Scientist: The target is a bacterial ABM domain-containing protein: MAFVVAATWKAKEGEEKRVEETIRIMTPLSRAEEGNLFYQAQVSPEDPRTFFLYEQYVDEAGYEAHKATSYFQENVFDYIIEYLEERSVKTYTTIDV

The starting binder is a nanobody: QVQLQESGGGLVQAGGSLRLSCAASGSISSEASNGWYRQAPGKEREFVAAIVREGRTDYRDSVKGRFTISRDNAKNTVYLQMNSLKPEDTAVYYCAAGFRPDGRPKRYWGQGTQVTVSS

In silico complex, binder last:
């Protein structure tokens, strides 16, 4: 059973490349975390300002550790959020079959 | 160049409240994101709460509803109001400030204040 994070980041108009560049920095670092099972960002084909980040962690503690990393703090809290029109985060657990 | 000093820690009984303060040098509160982190003996430092430059907040799930981060830009001070404290909240609490004045991240940490919650 995995802890799932589904995040939507909608860039402010004109900030699409900034958001994409930030995601390109975050992705390999996030994938290298001991508690990360999966990390993949997508951009909407209908709206180039809308990004979806799909993440899986071993448990909720793994996600909390992700938010405690220096690169999460520096890139998300200290930087990209002010260039987002919208940020939402929803969590789930997997239905393993 | 930036100095952060936490205060307001101490010993409190379970169910009690404390308010931590983090005073910063200069006028950085409105130009920075701020956060609180904690570390218990033998454990890794963990995220507690963040308030970003434009005021949106985020919390560790285990403290949501009990803790509130806030910022007074005029006093250059960040607060953590901690209510309904539990023994598992016992830790050294650190404040942090981060910003990217020229696209390069800068992040500063305080020296910490002890919070001890007795059962």
């Amino acid at each position: 059973m995995a802890f799932v994070v589904a995040a939507t980041w909608k860039a402010k108009e004109g900030e699409e490349k900034r958001v994409e560049e930030t995601i390109r920095i975050m992705t390999p670092l996030s994938r290298a975390e001991e508690g990360n099972l999966f990390y993949q960002a997508q951009v909407s084909p209908e709206d180039p300002r809308t990004f979806f980040l799909y993440e899986q962690y071993v448990d909720e503690a793994g996600y909390e550790a992700h938010k405690a990393t220096s690169y999460f703090q520096e890139n998300v809290f200290d930087y990209i959020i002010e260039y987002l029109e919208e940020r939402s985060v929803k969590t789930y657990t997997t239905i393993d079959v | 160049q930036v100095q952060l000093q936490e205060s307001g820690g101490g010993l409190v009984q379970a169910g009690g409240s404390l308010r931590l303060s983090c005073a910063a040098s200069g006028s950085i509160s409105s130009e920075a994101s701020n956060g609180w982190y904690r570390q218990a003996p033998g454990k890794e430092r963990e995220f507690v709460a963040a308030i970003v430059r434009e005021g949106r907040t985020d919390y560790r799930d285990s403290v949501k509803g009990r803790f509130t981060i806030s910022r007074d830009n005029a006093k250059n001070t960040v607060y953590l109001q901690m209510n309904s404290l539990k023994p598992e909240d016992t830790a050294v609490y650190y404040c942090a400030a981060g910003f990217r004045p020229d696209g390069r991240p800068k992040r500063y940490w305080g020296q910490g204040t002890q919070v001890t919650v007795s059962s």

Where do they meet?

Colleague: Mostly along target helices, where hydrophobic F77 and I81 lie among acidic E74, D78 and E82. The nanobody, numbered sequentially, uses all three CDR loops and some framework. Every structure and outcome here is computed, not measured.

Scientist: Where does a variant with V to I at position 52 and F to T at position 99 land against the start?

Colleague: Far above it in the predictions, so both mutations stay. In CDR2, I52 rests against target F77 and I81 as valine did, perhaps filling the space better. In CDR3, residue 99 still grazes target D78. Binder A32, S33 and R107 gain packing against target D78, F77 and E74, respectively. Neither mutation can take sole credit.

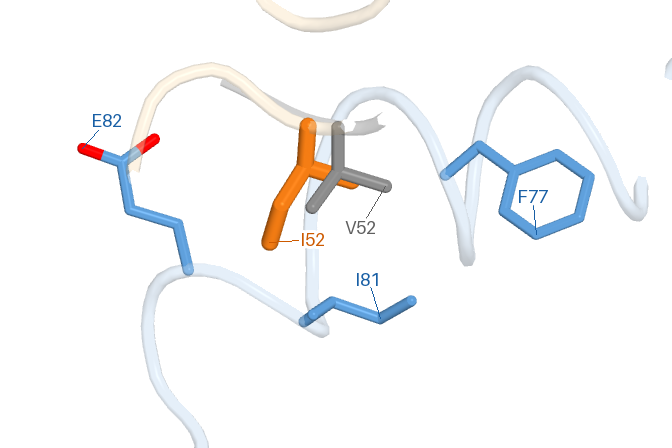
V to I at position 52, old side chain gray and new orange, with target F77, I81 and E82 blue. Only one of the repeated predictions is pictured each time, with dashes for its possible hydrogen bonds; the description keeps to bonds found in a majority of the models.

Scientist: Does G to R at position 98 make a weaker or stronger partner?

Colleague: Much weaker, by prediction. This CDR3 glycine just reaches target D78, and the variant cannot be placed reliably. Despite its complementary charge, arginine may lack room.

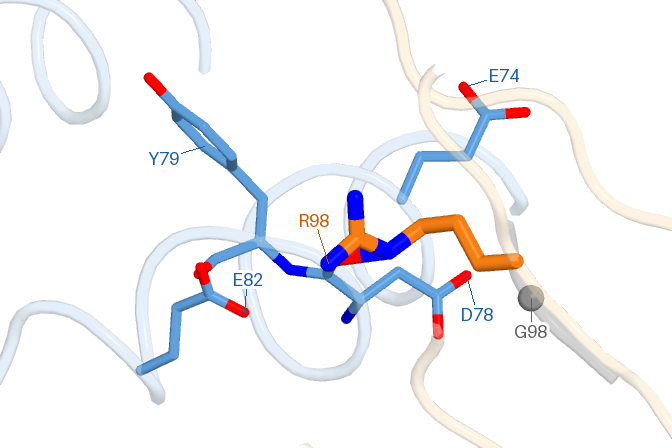
G to R at position 98, with target E74, D78 and Y79.

Scientist: Is R to K at position 56 an improvement?

Colleague: No, a large predicted regression. In CDR2, R56 hydrogen-bonds to the backbone of target I81 and L84. Lysine keeps the charge but gives no dependable complex, suggesting that arginine's branched array of hydrogen-bond donors matters.

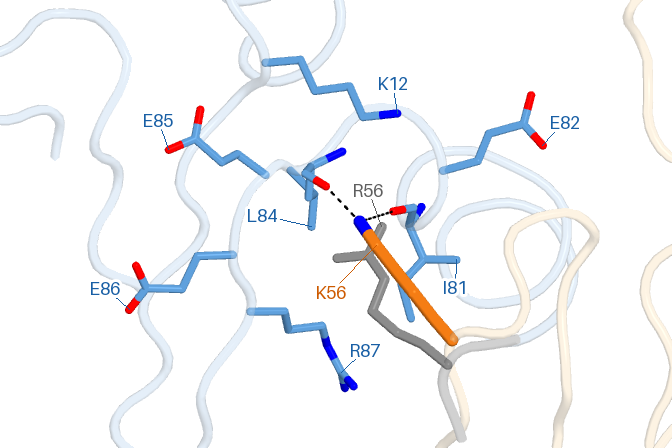
R to K at position 56, with target I81, L84 and E85.

Scientist: Would binding be better or worse after S to N at position 33?

Colleague: Far worse, the model suggests. In CDR1, S33 touches target F77 and hydrogen-bonds to target D78. Asparagine may be too large to do both, though its placement is uncertain.

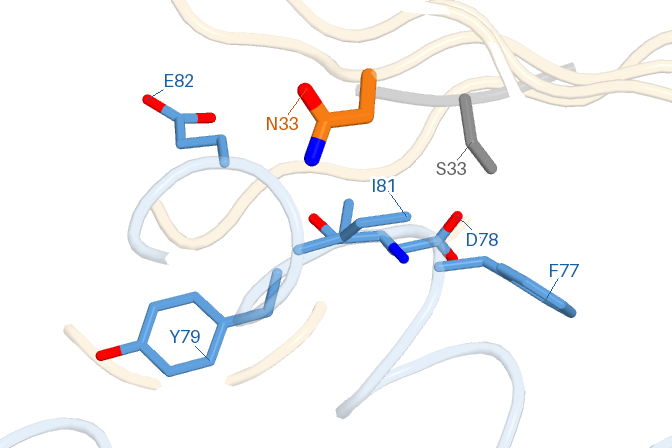
S to N at position 33, with target F77 and D78.

Scientist: How do S to E at position 33 and D to N at position 58 alter recognition?

Colleague: Predicted recognition worsens sharply, leaving no trustworthy arrangement. Glutamate could repel target D78, while neutralising binder D58 would forfeit its salt bridge to target R87. Either could be responsible.

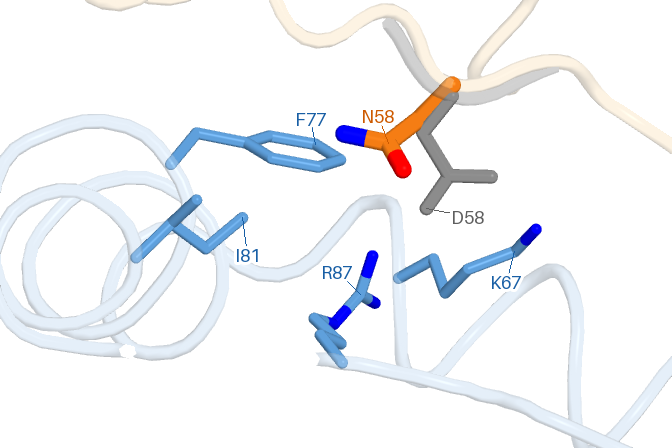
D to N at position 58, laid onto the earlier design's pose, with target K67, F77 and R87.

Scientist: Where does R to N at position 56 land relative to the best design so far?

Colleague: Far below it, as modelled. No clear binding mode emerges, and asparagine is probably too short to reach the target backbone as arginine does.

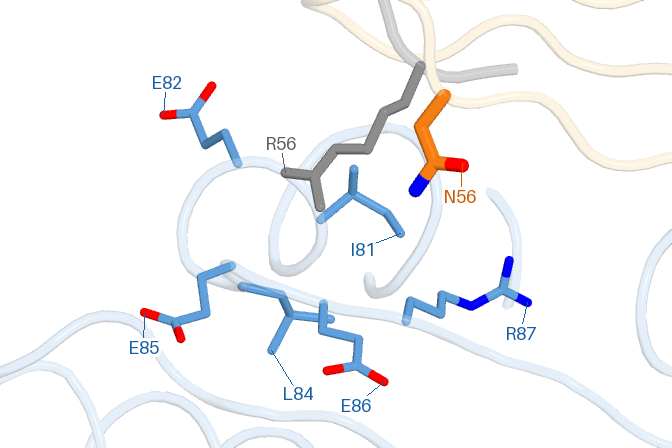
R to N at position 56, with target I81 and L84.

Scientist: Is the nanobody a weaker or stronger partner with E to I at position 31?

Colleague: Stronger, by prediction, and I31 is carried forward. Neither residue at this CDR1 position touches the target consistently, so contacts don't explain it. Shedding negative charge might suit this acidic site.

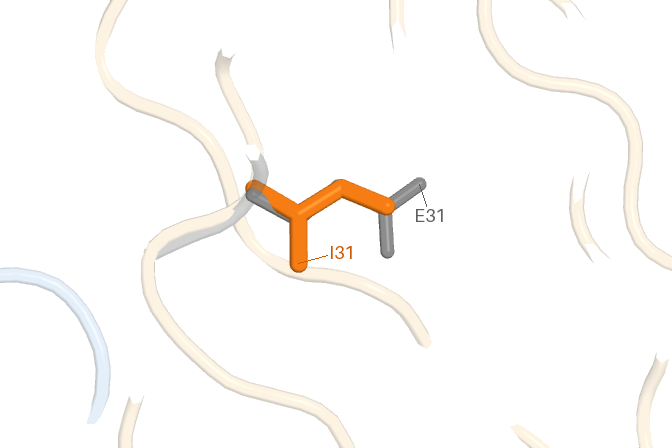
E to I at position 31, with no target residue close enough to draw.

Scientist: Do R to Y at position 56 and R to I at position 107 improve binding?

Colleague: No, computed binding falls steeply. Binder R56 holds the target backbone, while R107 in CDR3 hydrogen-bonds to target Q73, lies against E74 and forms a salt bridge with D78. The variant has no settled placement, and either loss could explain that.

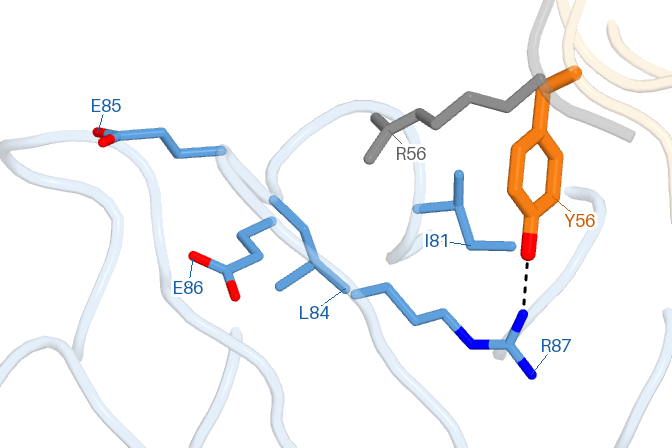
R to Y at position 56, with target I81 and L84.

Scientist: Would it bind better or worse after E to F at position 54 and R to F at position 56?

Colleague: Much worse, by prediction. Binder F56 leans on target I81 but loses the backbone hydrogen bonds. Residue 54, also in CDR2, gives up its faint contact with target I81.

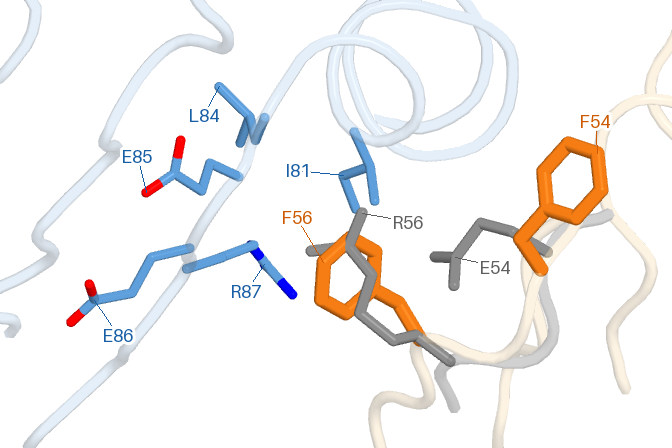
E to F at position 54 and R to F at position 56, with target I81 and L84.

Scientist: What happens to recognition with T to L at position 99 and R to K at position 107?

Colleague: It is expected to worsen greatly. Binder T99 only brushes target D78, whereas R107 engages target Q73, E74 and D78. That makes lysine the likelier culprit, but the mutations come together and their contacts are uncertain.

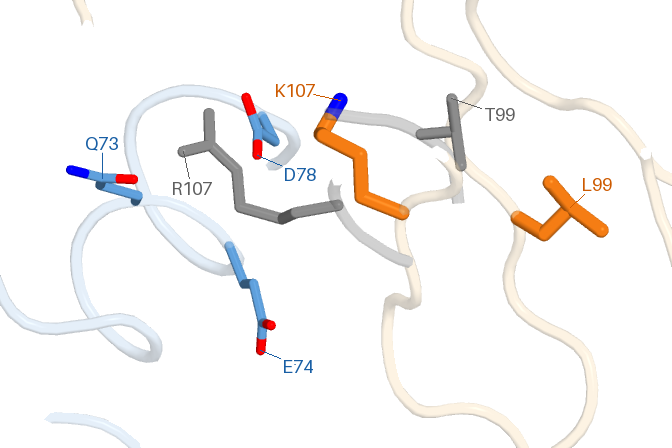
T to L at position 99 and R to K at position 107, with target Q73, E74 and D78.

Scientist: Where does R to F at position 56 land on its own?

Colleague: Far below the best design so far, as computed. The ring again meets target I81 but cannot donate arginine's hydrogen bonds. This mutation suffices for a large drop without any change at 54.

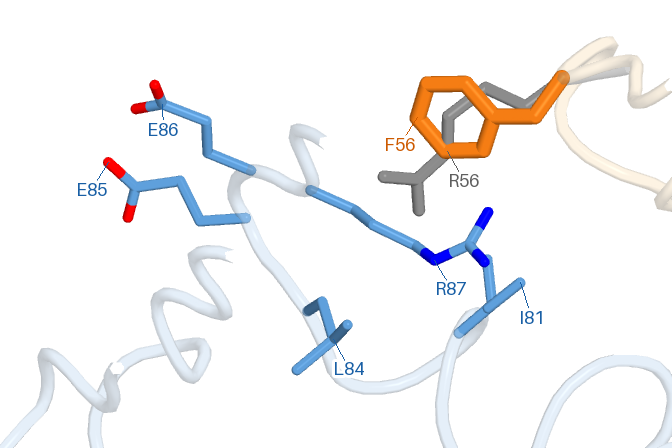
R to F at position 56, with target I81 and L84.

Scientist: Does E to K at position 54 give a weaker or stronger partner?

Colleague: A much weaker one, in the model. Binder E54 hardly contacts target I81, and the variant's position is unresolved, so contacts offer no explanation. Adding positive charge doesn't automatically help against an acidic site.

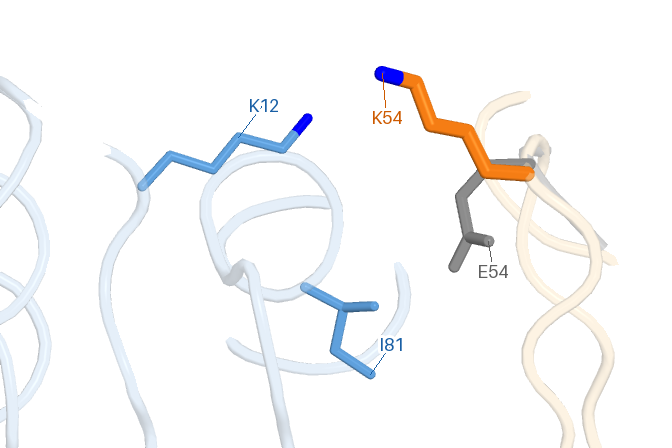
E to K at position 54, with target K12 and I81.

Scientist: Is I to V at position 52 with T to R at position 99 an improvement?

Colleague: No, a predicted regression. Valine still meets target F77 and I81, and arginine, like threonine, only skims target D78. Looser packing is possible, but the contacts don't settle the cause.

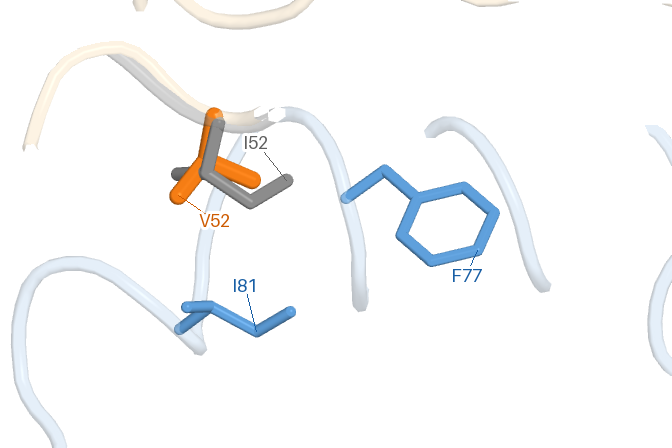
I to V at position 52, with target F77 and I81.

Scientist: Would binding be better or worse after A to E at position 50 and G to N at position 98?

Colleague: Far worse, by prediction, with no reliable complex. Binder A50 in CDR2 sits against target F77, where burying a charge would probably be costly. Asparagine might also crowd target D78.

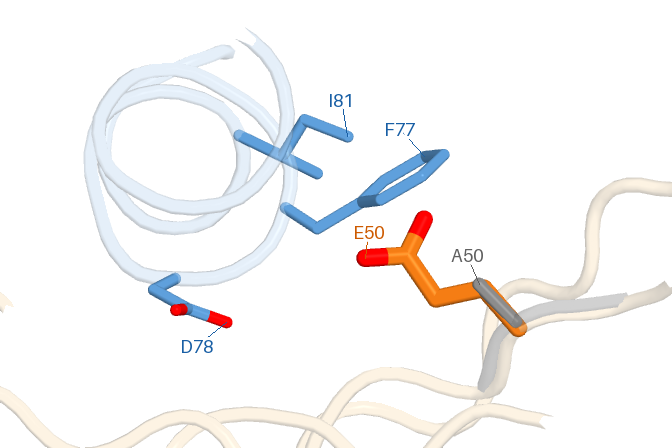
A to E at position 50, laid onto the earlier design's pose, with target F77, D78 and I81.

Scientist: How does E to N at position 54 alter recognition?

Colleague: Modelled recognition improves, and N54 is kept. It lightly touches target E82 as well as I81, and binder R56 gains a hydrogen bond to the backbone of target E85. Given the lysine result, a short, neutral side chain may suit this loop better than either long, charged one.

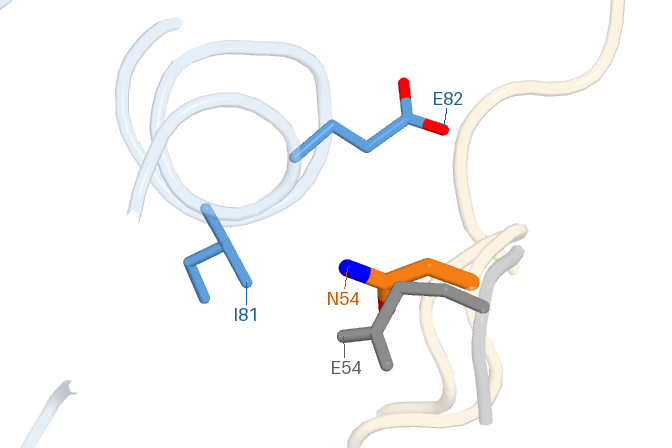
E to N at position 54, with target I81 and E82.

Scientist: Where does N to I at position 54 with R to H at position 107 land?

Colleague: Far below the best design so far, by prediction, and its placement is doubtful. Histidine, shorter and mostly neutral, is unlikely to keep the salt bridge to target D78, though losing binder N54 may contribute too.

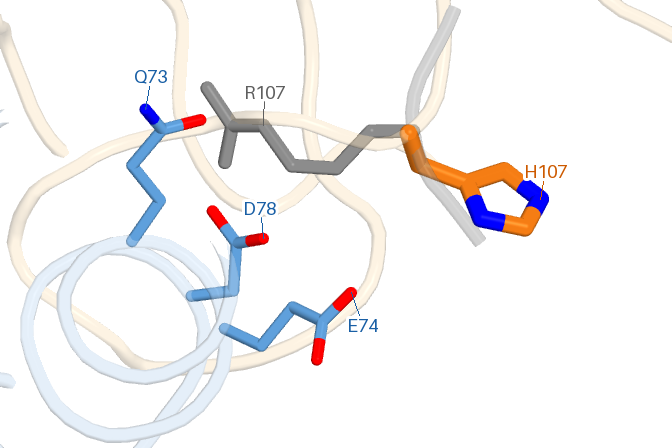
R to H at position 107, laid onto the earlier design's pose, with target Q73, E74 and D78.

Scientist: Do A to M at position 50 and I to S at position 52 make a weaker or stronger partner?

Colleague: Neither, as computed, so they aren't kept. Binder M50 reaches target I81 as well as F77, perhaps compensating for S52, which only grazes I81. Binder S33 and F47 lose packing against target F77 and A68, respectively, and binder R56 loses its hydrogen bond to target I81.

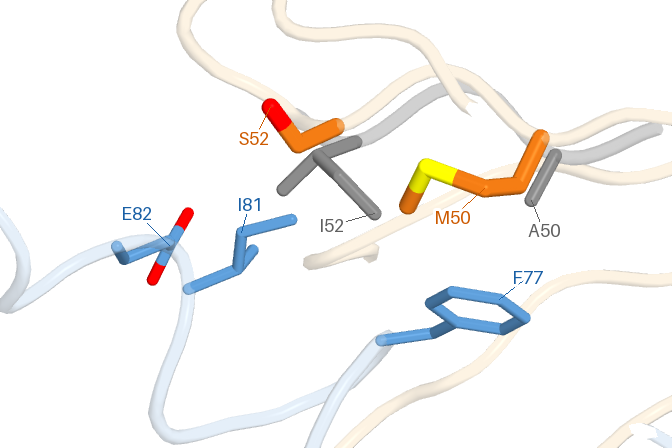
A to M at position 50 and I to S at position 52, with target F77 and I81.

Scientist: Does G to T at position 98 improve binding?

Colleague: No, predicted binding drops sharply, with no convincing fit. Together with the arginine result, this suggests either little room beside target D78 or a backbone shape that needs glycine.

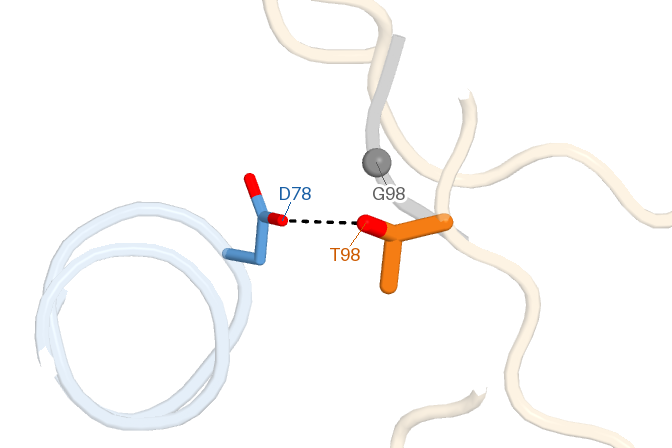
G to T at position 98, with target D78.

Scientist: Would it bind better or worse after R to H at position 53?

Colleague: Much worse, the model indicates. In CDR2, R53 lies against target E82 and forms a salt bridge with it. Histidine makes no lasting target contact, probably lacking both reach and charge.

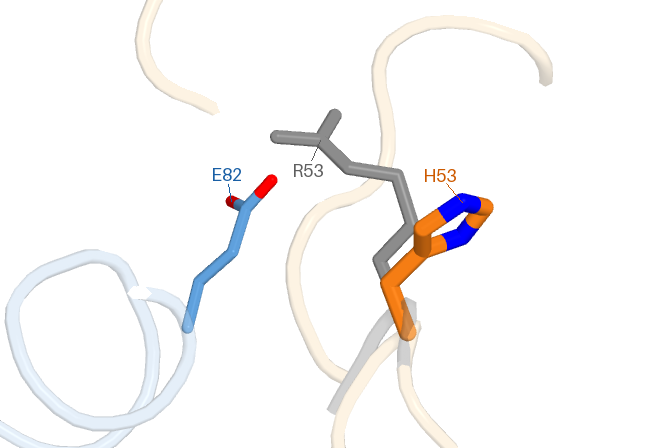
R to H at position 53, with target E82.

Scientist: Which design is best overall?

Colleague: The one carrying I31, I52, N54 and T99, predicted to bind far better than the start: QVQLQESGGGLVQAGGSLRLSCAASGSISSIASNGWYRQAPGKEREFVAAIIRNGRTDYRDSVKGRFTISRDNAKNTVYLQMNSLKPEDTAVYYCAAGTRPDGRPKRYWGQGTQVTVSS

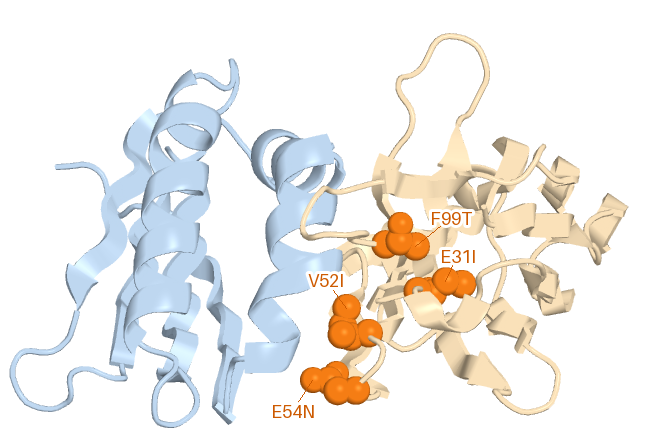
The final complex, target pale blue and binder pale orange, with side chains that differ from the start as orange spheres.

Scientist: So what does this target want from a binder?

Colleague: The predictions favor hydrophobic cover for target F77 and I81 from binder positions 50 and 52, surrounded by arginines: R53 for target E82, R56 for the backbone of target I81, L84 and E85, and R107 for target Q73 and D78. Binder D58 pairs with target K67 and R87, although neither it nor R107 is tested alone.

They also favor keeping binder S33 and G98 small beside target D78, with isoleucine at 31, asparagine at 54 and, less certainly, threonine at 99. They argue against lysine at 54, probably against a charge facing target F77, and against replacing those arginines, even with another basic residue.